Target: EthD family reductase, from Chloroflexota (possibly one domain of a longer protein).

Target sequence: MSQFMVKFMILFAQPDQQDEFENIYNDFFALVERMPDITRRQVIDILGSPVGETGLFRILEVYFEDRPTMEAALRTKAGQEAGAELRRFKPGTFEMVFADVYEEEGGATADPKQTGS

Starting nanobody sequence: QVQLVESGGGLVQPGGSLRLSCAASGFTSDYYSMGWFRQDPGKEREFVAALAALIGLTAYADSVKGRFTISRDNAKNTLYLQMNNPKPEDTAVYYCARTRTYNGRYDPEDFDYWGQGTQVTVSS

This is the structural model for those sequences.
């Protein structure tokens, strides 16, 4: 069965000063945690790139059941304050997008040991 | 089809006021950031103001802060630019545009649809 969700994503570039970045990020994330109806959150720290360096540092993904739910959460006081906190990051060092998500059934690789009966 | 139609331009006296409108059709703007840009004859397009999708953050070029206000009426699917205390250097063609992204830096190349523009002339 297919599953539909929505999310907002924030892609962060490598910061000039990581301690300054983390202070702002912690304040921002605390506000995101107060938003209602989040179904899933993922903080993705980038391991690297097969072609060497990458400009990506961190990705935050915040999931909701559907578009009206995400819209309502962003309109709450916590959502508006989280959005305003984005101005503390240096312009051009993050990108925020909204996305539909489709997750297809059967995405896992089959376990070979379960096929030997 | 996506359309952006600016209106409300014209001649205005220094120190007066003028309100530009941008009527959007073919999309509902909940997930798009919207912006106003302007272009003088012989120059490149210049950022004026923007309103981020859903989160509602506004941004202004330093040259217009405190004088211009961007807003949106979601029921009318219309973006506005209120121009108070205009100066002769604000004379330009004003364009409305949209983008799917918000990164705090409003580069024209990030905007995918543009209106045809409306002329604003501030008398000298």

Nothing here was measured: the structures are models, and every verdict on binding rests on a predicted score for the interface.

### Candidate 1: p.Asn103Ser + p.Gly104Thr

This pair of CDR3 mutations was computed to be unfavorable against the starting nanobody, which therefore stayed as the working design (the best so far, and the parent of each new candidate). In the parent, the binder's Asn103 paired backbone to backbone with the target's Gly92, and Gly104 lightly touched Pro91 and Phe94. The model could not place the double mutant reliably, so its contacts can't be read. Threonine's added bulk at a formerly bare position may have been hard to fit, but the two mutations were not separated.

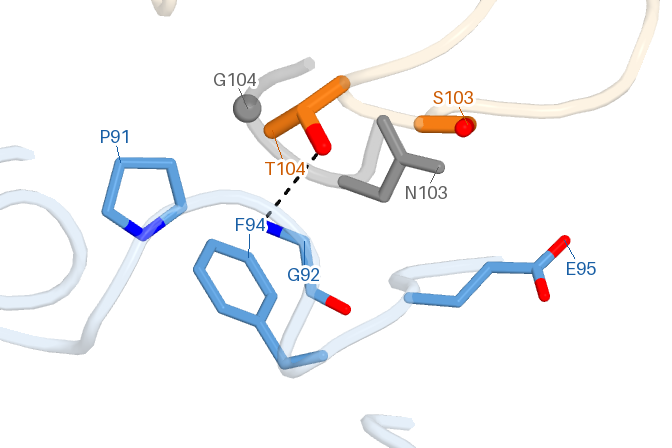
Close-up of p.Asn103Ser + p.Gly104Thr near target residues Pro91, Gly92, Phe94 and Glu95, with the old side chains gray, the new ones orange and the target blue. Here and below, any dashes link polar atoms that lie close in one sampled model; the description keeps to bonds found in a majority of the models.

### Candidate 2: p.Ala53Tyr

On its own, this CDR2 mutation was computed to be strongly favorable, and it was carried forward. The binder's Ala53 had only grazed the target's Phe98. Tyr53 made an equally light contact, now with Arg75, while the binder's Asn103 gained packing against Glu95. A larger aromatic side chain offers more surface to the target, but contacts this slight don't explain so large a gain.

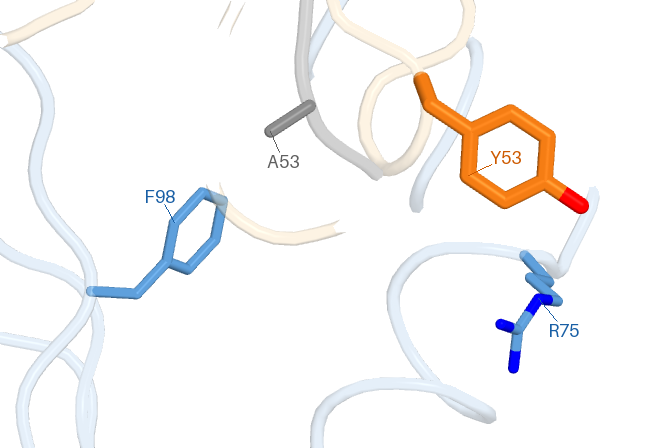
Close-up of p.Ala53Tyr with target residues Arg75 and Phe98.

### Candidate 3: p.Tyr31Phe + p.Ala52Pro + p.Gly56Pro + p.Tyr102Phe

Together, these four mutations were computed to be favorable, so all of them joined the working design. Phe31 gave up the hydrogen bond Tyr31 had made to the target's Glu71, but packed on Met70 and Glu71 as well as Arg67 and Phe98. Pro56 packed on Gln80, Gly83 and Ala84, where Gly56 had merely brushed Gln80. Phe102 kept its backbone pairing with Met96 and added packing there. Pro52 touched nothing steadily, just like Ala52.

Elsewhere the binder's Tyr53 gained a hydrogen bond to Glu71, while Thr58 lost its backbone hydrogen bond to Arg87. The extra nonpolar contact probably outweighed the losses, though no single mutation can claim the credit.

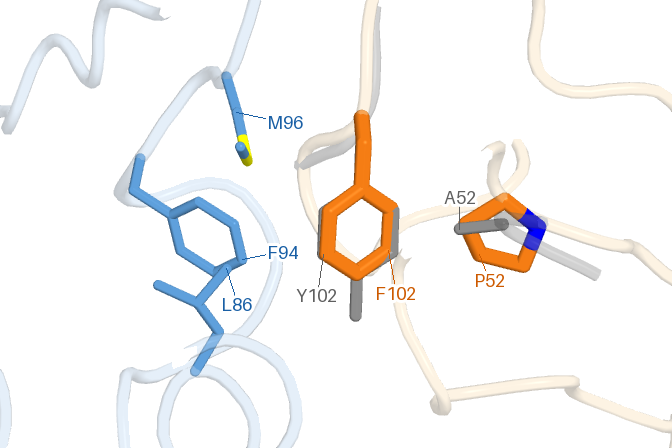
Close-up of p.Tyr102Phe and p.Ala52Pro with target residues Leu86, Phe94 and Met96.

### Candidate 4: p.Phe31Met + p.Tyr53Trp + p.Arg100Lys + p.Phe102Trp

The combination was computed to be unfavorable, and the working design was kept. Met31 no longer packed on the target's Glu71, Trp53 lost the hydrogen bond to that same residue, and Trp102 lost its packing on Met96 while keeping the backbone pairing. Lys100 touched Met96 and Val97 as lightly as Arg100 had. A new salt bridge between the binder's Asp30 and the target's Arg67 did not make up the difference. Bulkier tryptophan may simply have fitted less well, but the four changes can't be told apart.

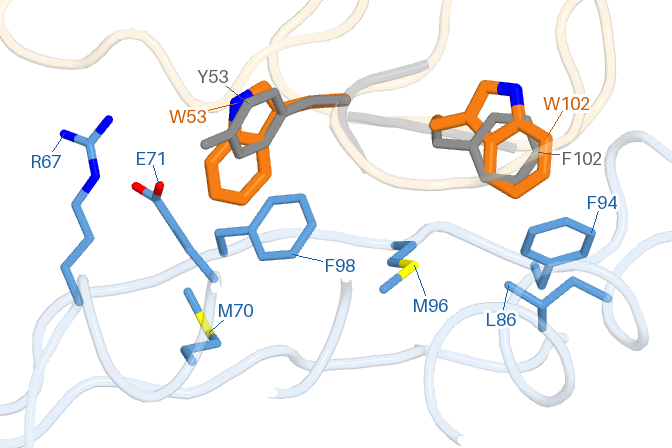
Close-up of p.Phe102Trp and p.Tyr53Trp with target residues Arg67, Met70, Glu71, Leu86, Phe94, Met96 and Phe98.

### Candidate 5: p.Arg100Ile + p.Phe102Leu

Swapping these two CDR3 residues was computed to be strongly unfavorable, so neither was adopted. Leu102 still packed on the target's Met96 and paired with its backbone, but lost the packing on Leu86 and Phe94. Ile100 made the same faint contacts as Arg100. Some contacts were gained elsewhere, including a backbone hydrogen bond from the binder's Pro56 to Arg87. The likeliest reason is the loss of the aromatic ring at 102, although the change at 100 could also have contributed.

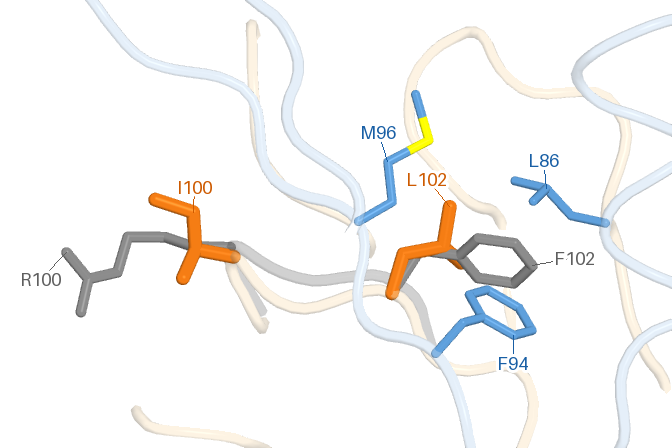
Close-up of p.Phe102Leu and p.Arg100Ile with target residues Leu86, Phe94 and Met96.

### Candidate 6: p.Phe31Tyr + p.Leu54Pro + p.Leu57Met + p.Asn103Asp

This set was computed to be strongly unfavorable, and the working design did not change. Its Leu54 packed on the target's Glu71, Leu74 and Arg75 and made a backbone hydrogen bond to Gln80; its Leu57 packed on Ala84, Leu86 and Arg87. With the mutations in place, the model gave no trustworthy placement, so no replacement contacts can be described. Rigid proline at 54 may have disturbed a loop that uses both its side chain and its backbone, but any of the four could be at fault.

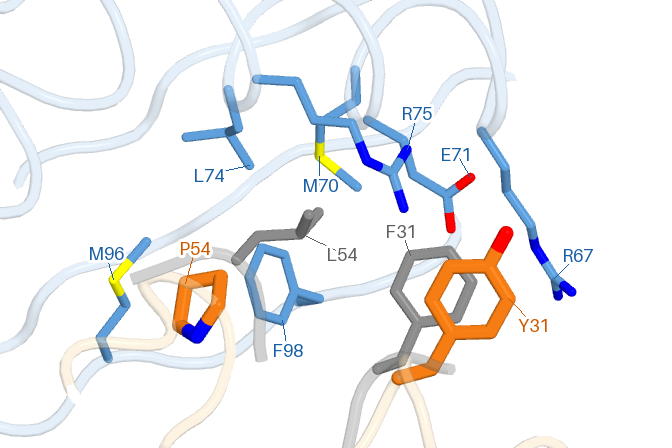
Close-up of p.Leu54Pro and p.Phe31Tyr, laid onto the earlier design's pose, with target residues Arg67, Met70, Glu71, Leu74, Arg75, Met96 and Phe98.

### Candidate 7: p.Pro56Arg

Here one mutation stood alone, and it was computed to be strongly unfavorable; Pro56 stayed. That proline packed on the target's Gln80, Gly83 and Ala84. The arginine variant had no dependable pose. A long, charged side chain is probably a poor replacement for a compact nonpolar one beside small residues such as Gly83 and Ala84.

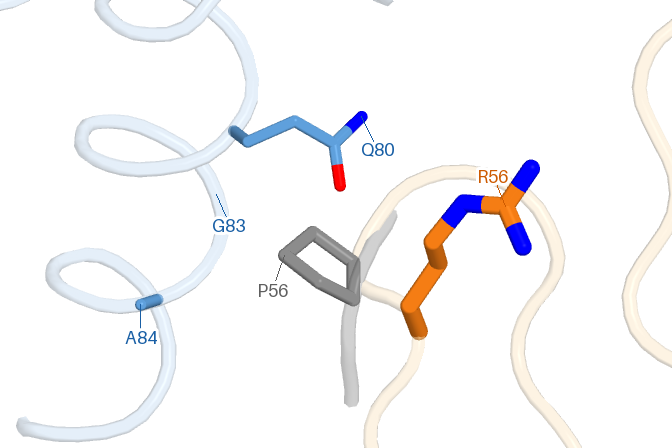
Close-up of p.Pro56Arg with target residues Gln80, Gly83 and Ala84.

### Candidate 8: p.Asp30Leu + p.Phe31Tyr + p.Pro56Leu + p.Phe102Tyr

As a group, these were computed to be strongly unfavorable, and none was kept. The working design's Asp30 had no steady contact with the target, whereas Phe31, Pro56 and Phe102 all packed on it. The binding pose was no longer predicted with confidence, so the contacts give no explanation. Two of the changes restored tyrosines from the starting nanobody, and their added polarity may have suited the present arrangement poorly, but the set doesn't isolate them.

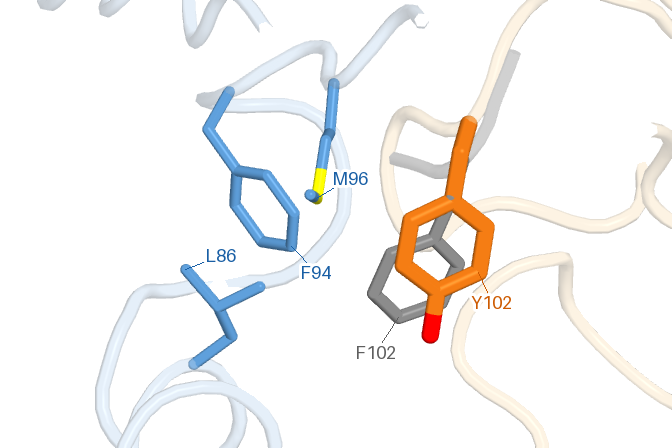
Close-up of p.Phe102Tyr, laid onto the earlier design's pose, with target residues Leu86, Phe94 and Met96.

### Candidate 9: p.Tyr53Lys

This single mutation was computed to be strongly unfavorable, leaving Tyr53 in place. The tyrosine packed on the target's Glu71 and Phe98 and hydrogen-bonded to Glu71. Lysine's positive charge might have been expected to suit Glu71, yet the model found no reliable pose. One possible reason is that a charged chain is a poor partner for the nonpolar Phe98.

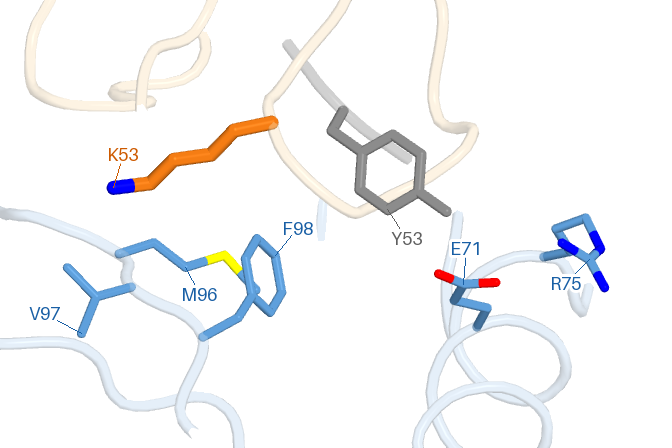
Close-up of p.Tyr53Lys with target residues Glu71, Arg75, Met96, Val97 and Phe98.

### Candidate 10: p.Tyr53Asp + p.Arg105Phe

The pair was computed to be unfavorable, so the working design stood. Asp53 lost the hydrogen bond and packing at the target's Glu71, keeping only a light touch on Phe98. Phe105 packed on Pro91, where Arg105 had packed on neighboring Gly92. Putting a negative charge near Glu71 probably didn't help, but the change at 105 leaves the cause open.

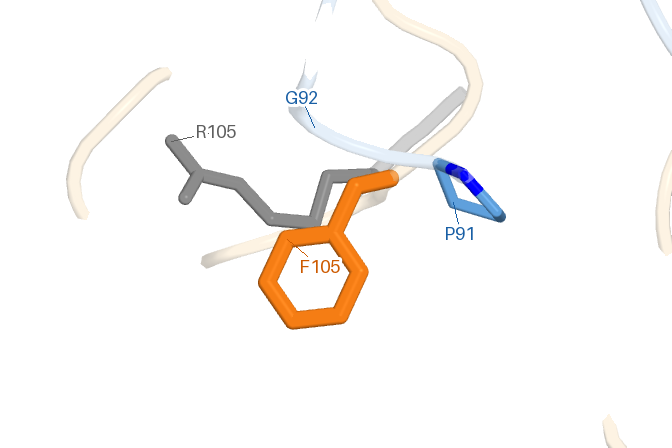
Close-up of p.Arg105Phe with target residues Pro91 and Gly92.

### Candidate 11: p.Leu54Asp + p.Arg100Val + p.Phe102Ile + p.Asn103Ser

Strongly unfavorable was the computed result for this combination, and nothing was carried forward. It replaced two of the binder's main packing residues, Leu54 and Phe102, and no confident placement emerged. Asp54 would put a negative charge where leucine had packed on the target's Glu71 and Leu74, a plausible source of trouble, though not one this candidate isolates.

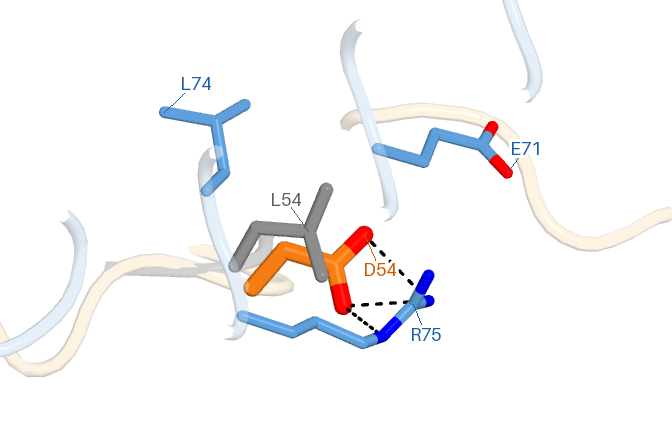
Close-up of p.Leu54Asp with target residues Glu71, Leu74 and Arg75.

### Candidate 12: p.Phe31Asp + p.Pro56Gly

Both changes together were computed to be strongly unfavorable, so Phe31 and Pro56 remained. Phe31 packed on the target's Arg67, Met70, Glu71 and Phe98, and Pro56 on Gln80, Gly83 and Ala84. The variant's own pose was too uncertain to read. Aspartate offers no ring for Met70 and Phe98 and brings like charge toward Glu71, which may be the larger problem.

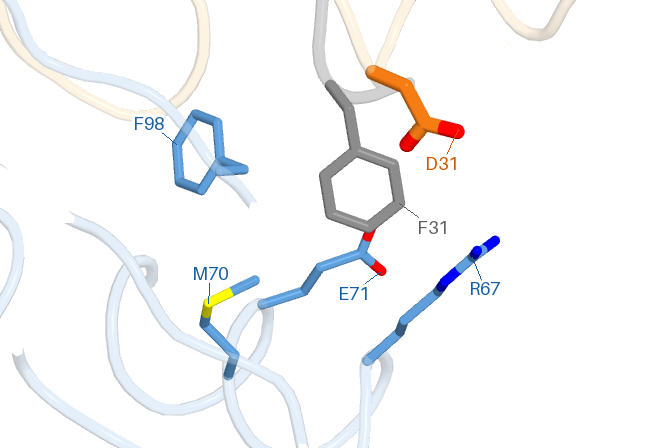
Close-up of p.Phe31Asp, laid onto the earlier design's pose, with target residues Arg67, Met70, Glu71 and Phe98.

### Candidate 13: p.Ser33Asn + p.Tyr53Ala

This pair was computed to be favorable and became the new working design, returning position 53 to its original alanine. On contacts alone that is puzzling: the binder lost Tyr53's hydrogen bond and packing at the target's Glu71, Ala53 only grazed Phe98, and Phe102 lost its packing on Met96. Neither Ser33 nor Asn33 touched the target steadily. The contacts don't explain the gain, nor can it be assigned to either mutation.

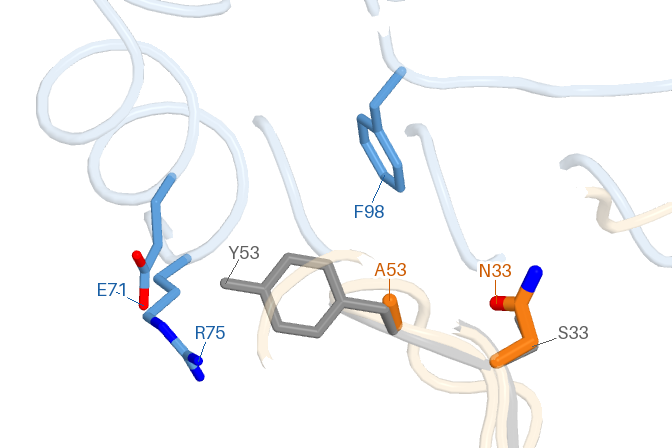
Close-up of p.Tyr53Ala and p.Ser33Asn with target residues Glu71, Arg75 and Phe98.

### Candidate 14: p.Pro56Thr + p.Phe102Trp

Against the updated working design, this pair was computed to be strongly unfavorable and was dropped. Pro56 had packed on the target's Gln80, Gly83 and Ala84, and Phe102 on Leu86 and Phe94. No dependable pose was predicted for the mutant. Tryptophan's greater size may have been a problem at 102, but threonine at 56 is an equally open suspect.

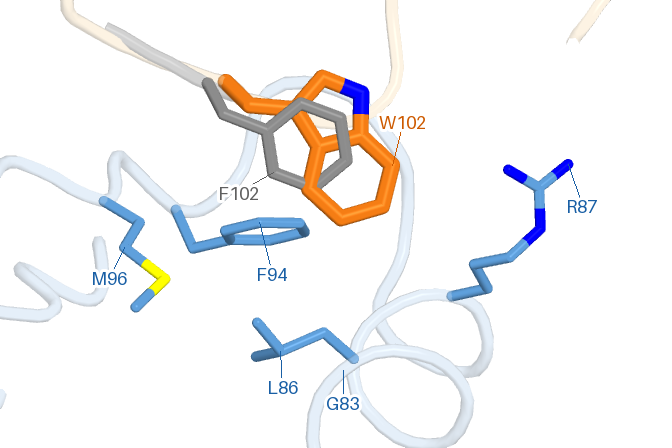
Close-up of p.Phe102Trp with target residues Gly83, Leu86, Arg87, Phe94 and Met96.

### Candidate 15: p.Leu54Val + p.Phe102Val + p.Asn103Asp + p.Gly104Asn

Taken together, these were computed to be strongly unfavorable, and the working design was retained. This time the contacts could be read. Val54 lost packing on the target's Arg75, and Val102 lost it on Leu86. The backbone pairings with Met96 and Gly92 survived, and Asn104's side chain even gained a hydrogen bond to the backbone of Leu86. The smaller valines probably filled the nonpolar surface less well, at a cost the new polar contact didn't cover.

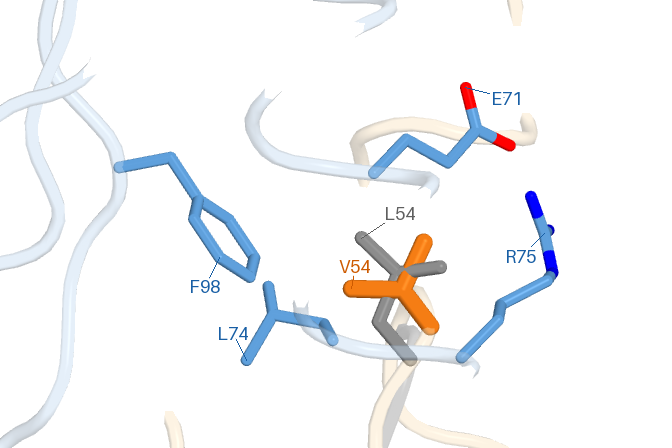
Close-up of p.Leu54Val with target residues Glu71, Leu74, Arg75 and Phe98.

### Candidate 16: p.Phe31Asp + p.Pro56Gly + p.Phe102Tyr + p.Asn103Ser

The four mutations were computed to be strongly unfavorable, and all were left out. Three of them removed side chains that packed on the target: Phe31, Pro56 and Phe102. The model didn't settle on a reliable pose. Losing nonpolar surface at several points at once is a reasonable explanation, but the contributions can't be divided.

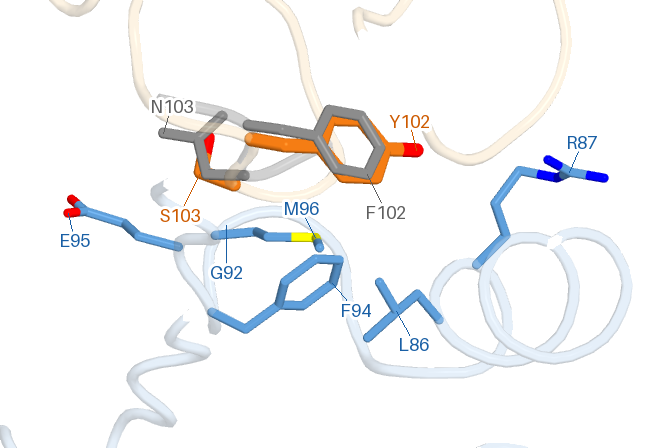
Close-up of p.Phe102Tyr and p.Asn103Ser with target residues Leu86, Arg87, Gly92, Phe94, Glu95 and Met96.

### Candidate 17: p.Asn103Ser

Tested alone, this mutation was computed to be neutral, and the working design kept Asn103. Ser103 preserved the backbone pairing with the target's Gly92, and the binder's Phe102 regained packing on Met96. Since the backbone makes the key contact in both versions, the side chain at 103 probably matters little when the change is this mild.

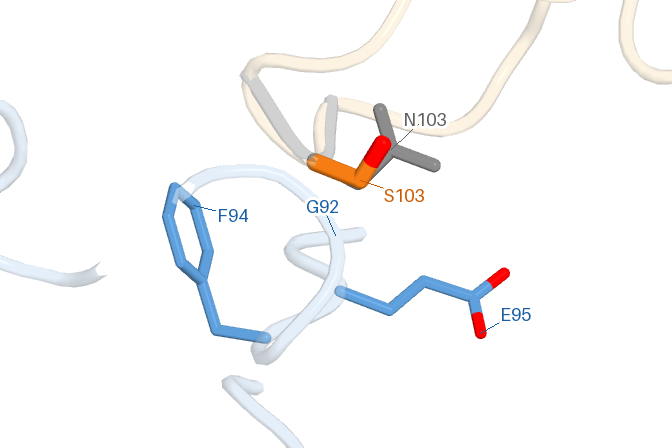
Close-up of p.Asn103Ser with target residues Gly92, Phe94 and Glu95.

### The best design and what this target wants

The best design was the one set by candidate 13, computed to be strongly favorable against the start. It differs from the starting nanobody by p.Tyr31Phe + p.Ser33Asn + p.Ala52Pro + p.Gly56Pro + p.Tyr102Phe.

Final nanobody sequence: QVQLVESGGGLVQPGGSLRLSCAASGFTSDFYNMGWFRQDPGKEREFVAALPALIPLTAYADSVKGRFTISRDNAKNTLYLQMNNPKPEDTAVYYCARTRTFNGRYDPEDFDYWGQGTQVTVSS

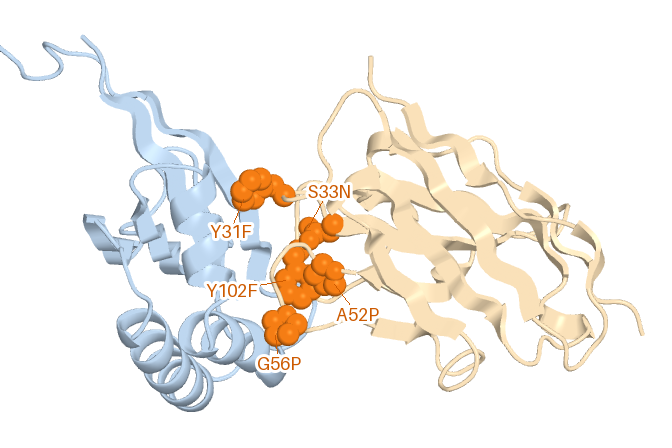
The whole final complex, with the target pale blue, the binder pale orange and the side chains that differ from the start shown as orange spheres.

The predictions favor a mostly nonpolar binder surface, held in place by backbone pairing. In CDR1, Phe31 suits the patch formed by the target's Arg67, Met70 and Phe98; methionine, tyrosine and aspartate there appeared only in unfavorable combinations. In CDR2, Leu54 covers Glu71, Leu74, Arg75 and Phe98, and every set that replaced it fared badly. Leu57 packs nearby, but its one replacement was never isolated. Position 56 favors compact proline against Gln80, Gly83 and Ala84, and arginine is the clearest thing to avoid.

In CDR3, Phe102 fits against Leu86 and Phe94 while its backbone pairs with Met96. Larger tryptophan and the smaller aliphatics all came in unfavorable sets, as did a return to tyrosine. At 103, the backbone link to Gly92 looks more important than the side chain: serine alone was neutral, while aspartate was seen only in poor combinations.

Position 53 depends on its surroundings. Tyrosine helped the starting nanobody, yet alanine, arriving with Asn33, was preferred later; lysine alone was strongly unfavorable. The roles of Asn33 and Pro52, which make no steady contact with the target, remain unexplained.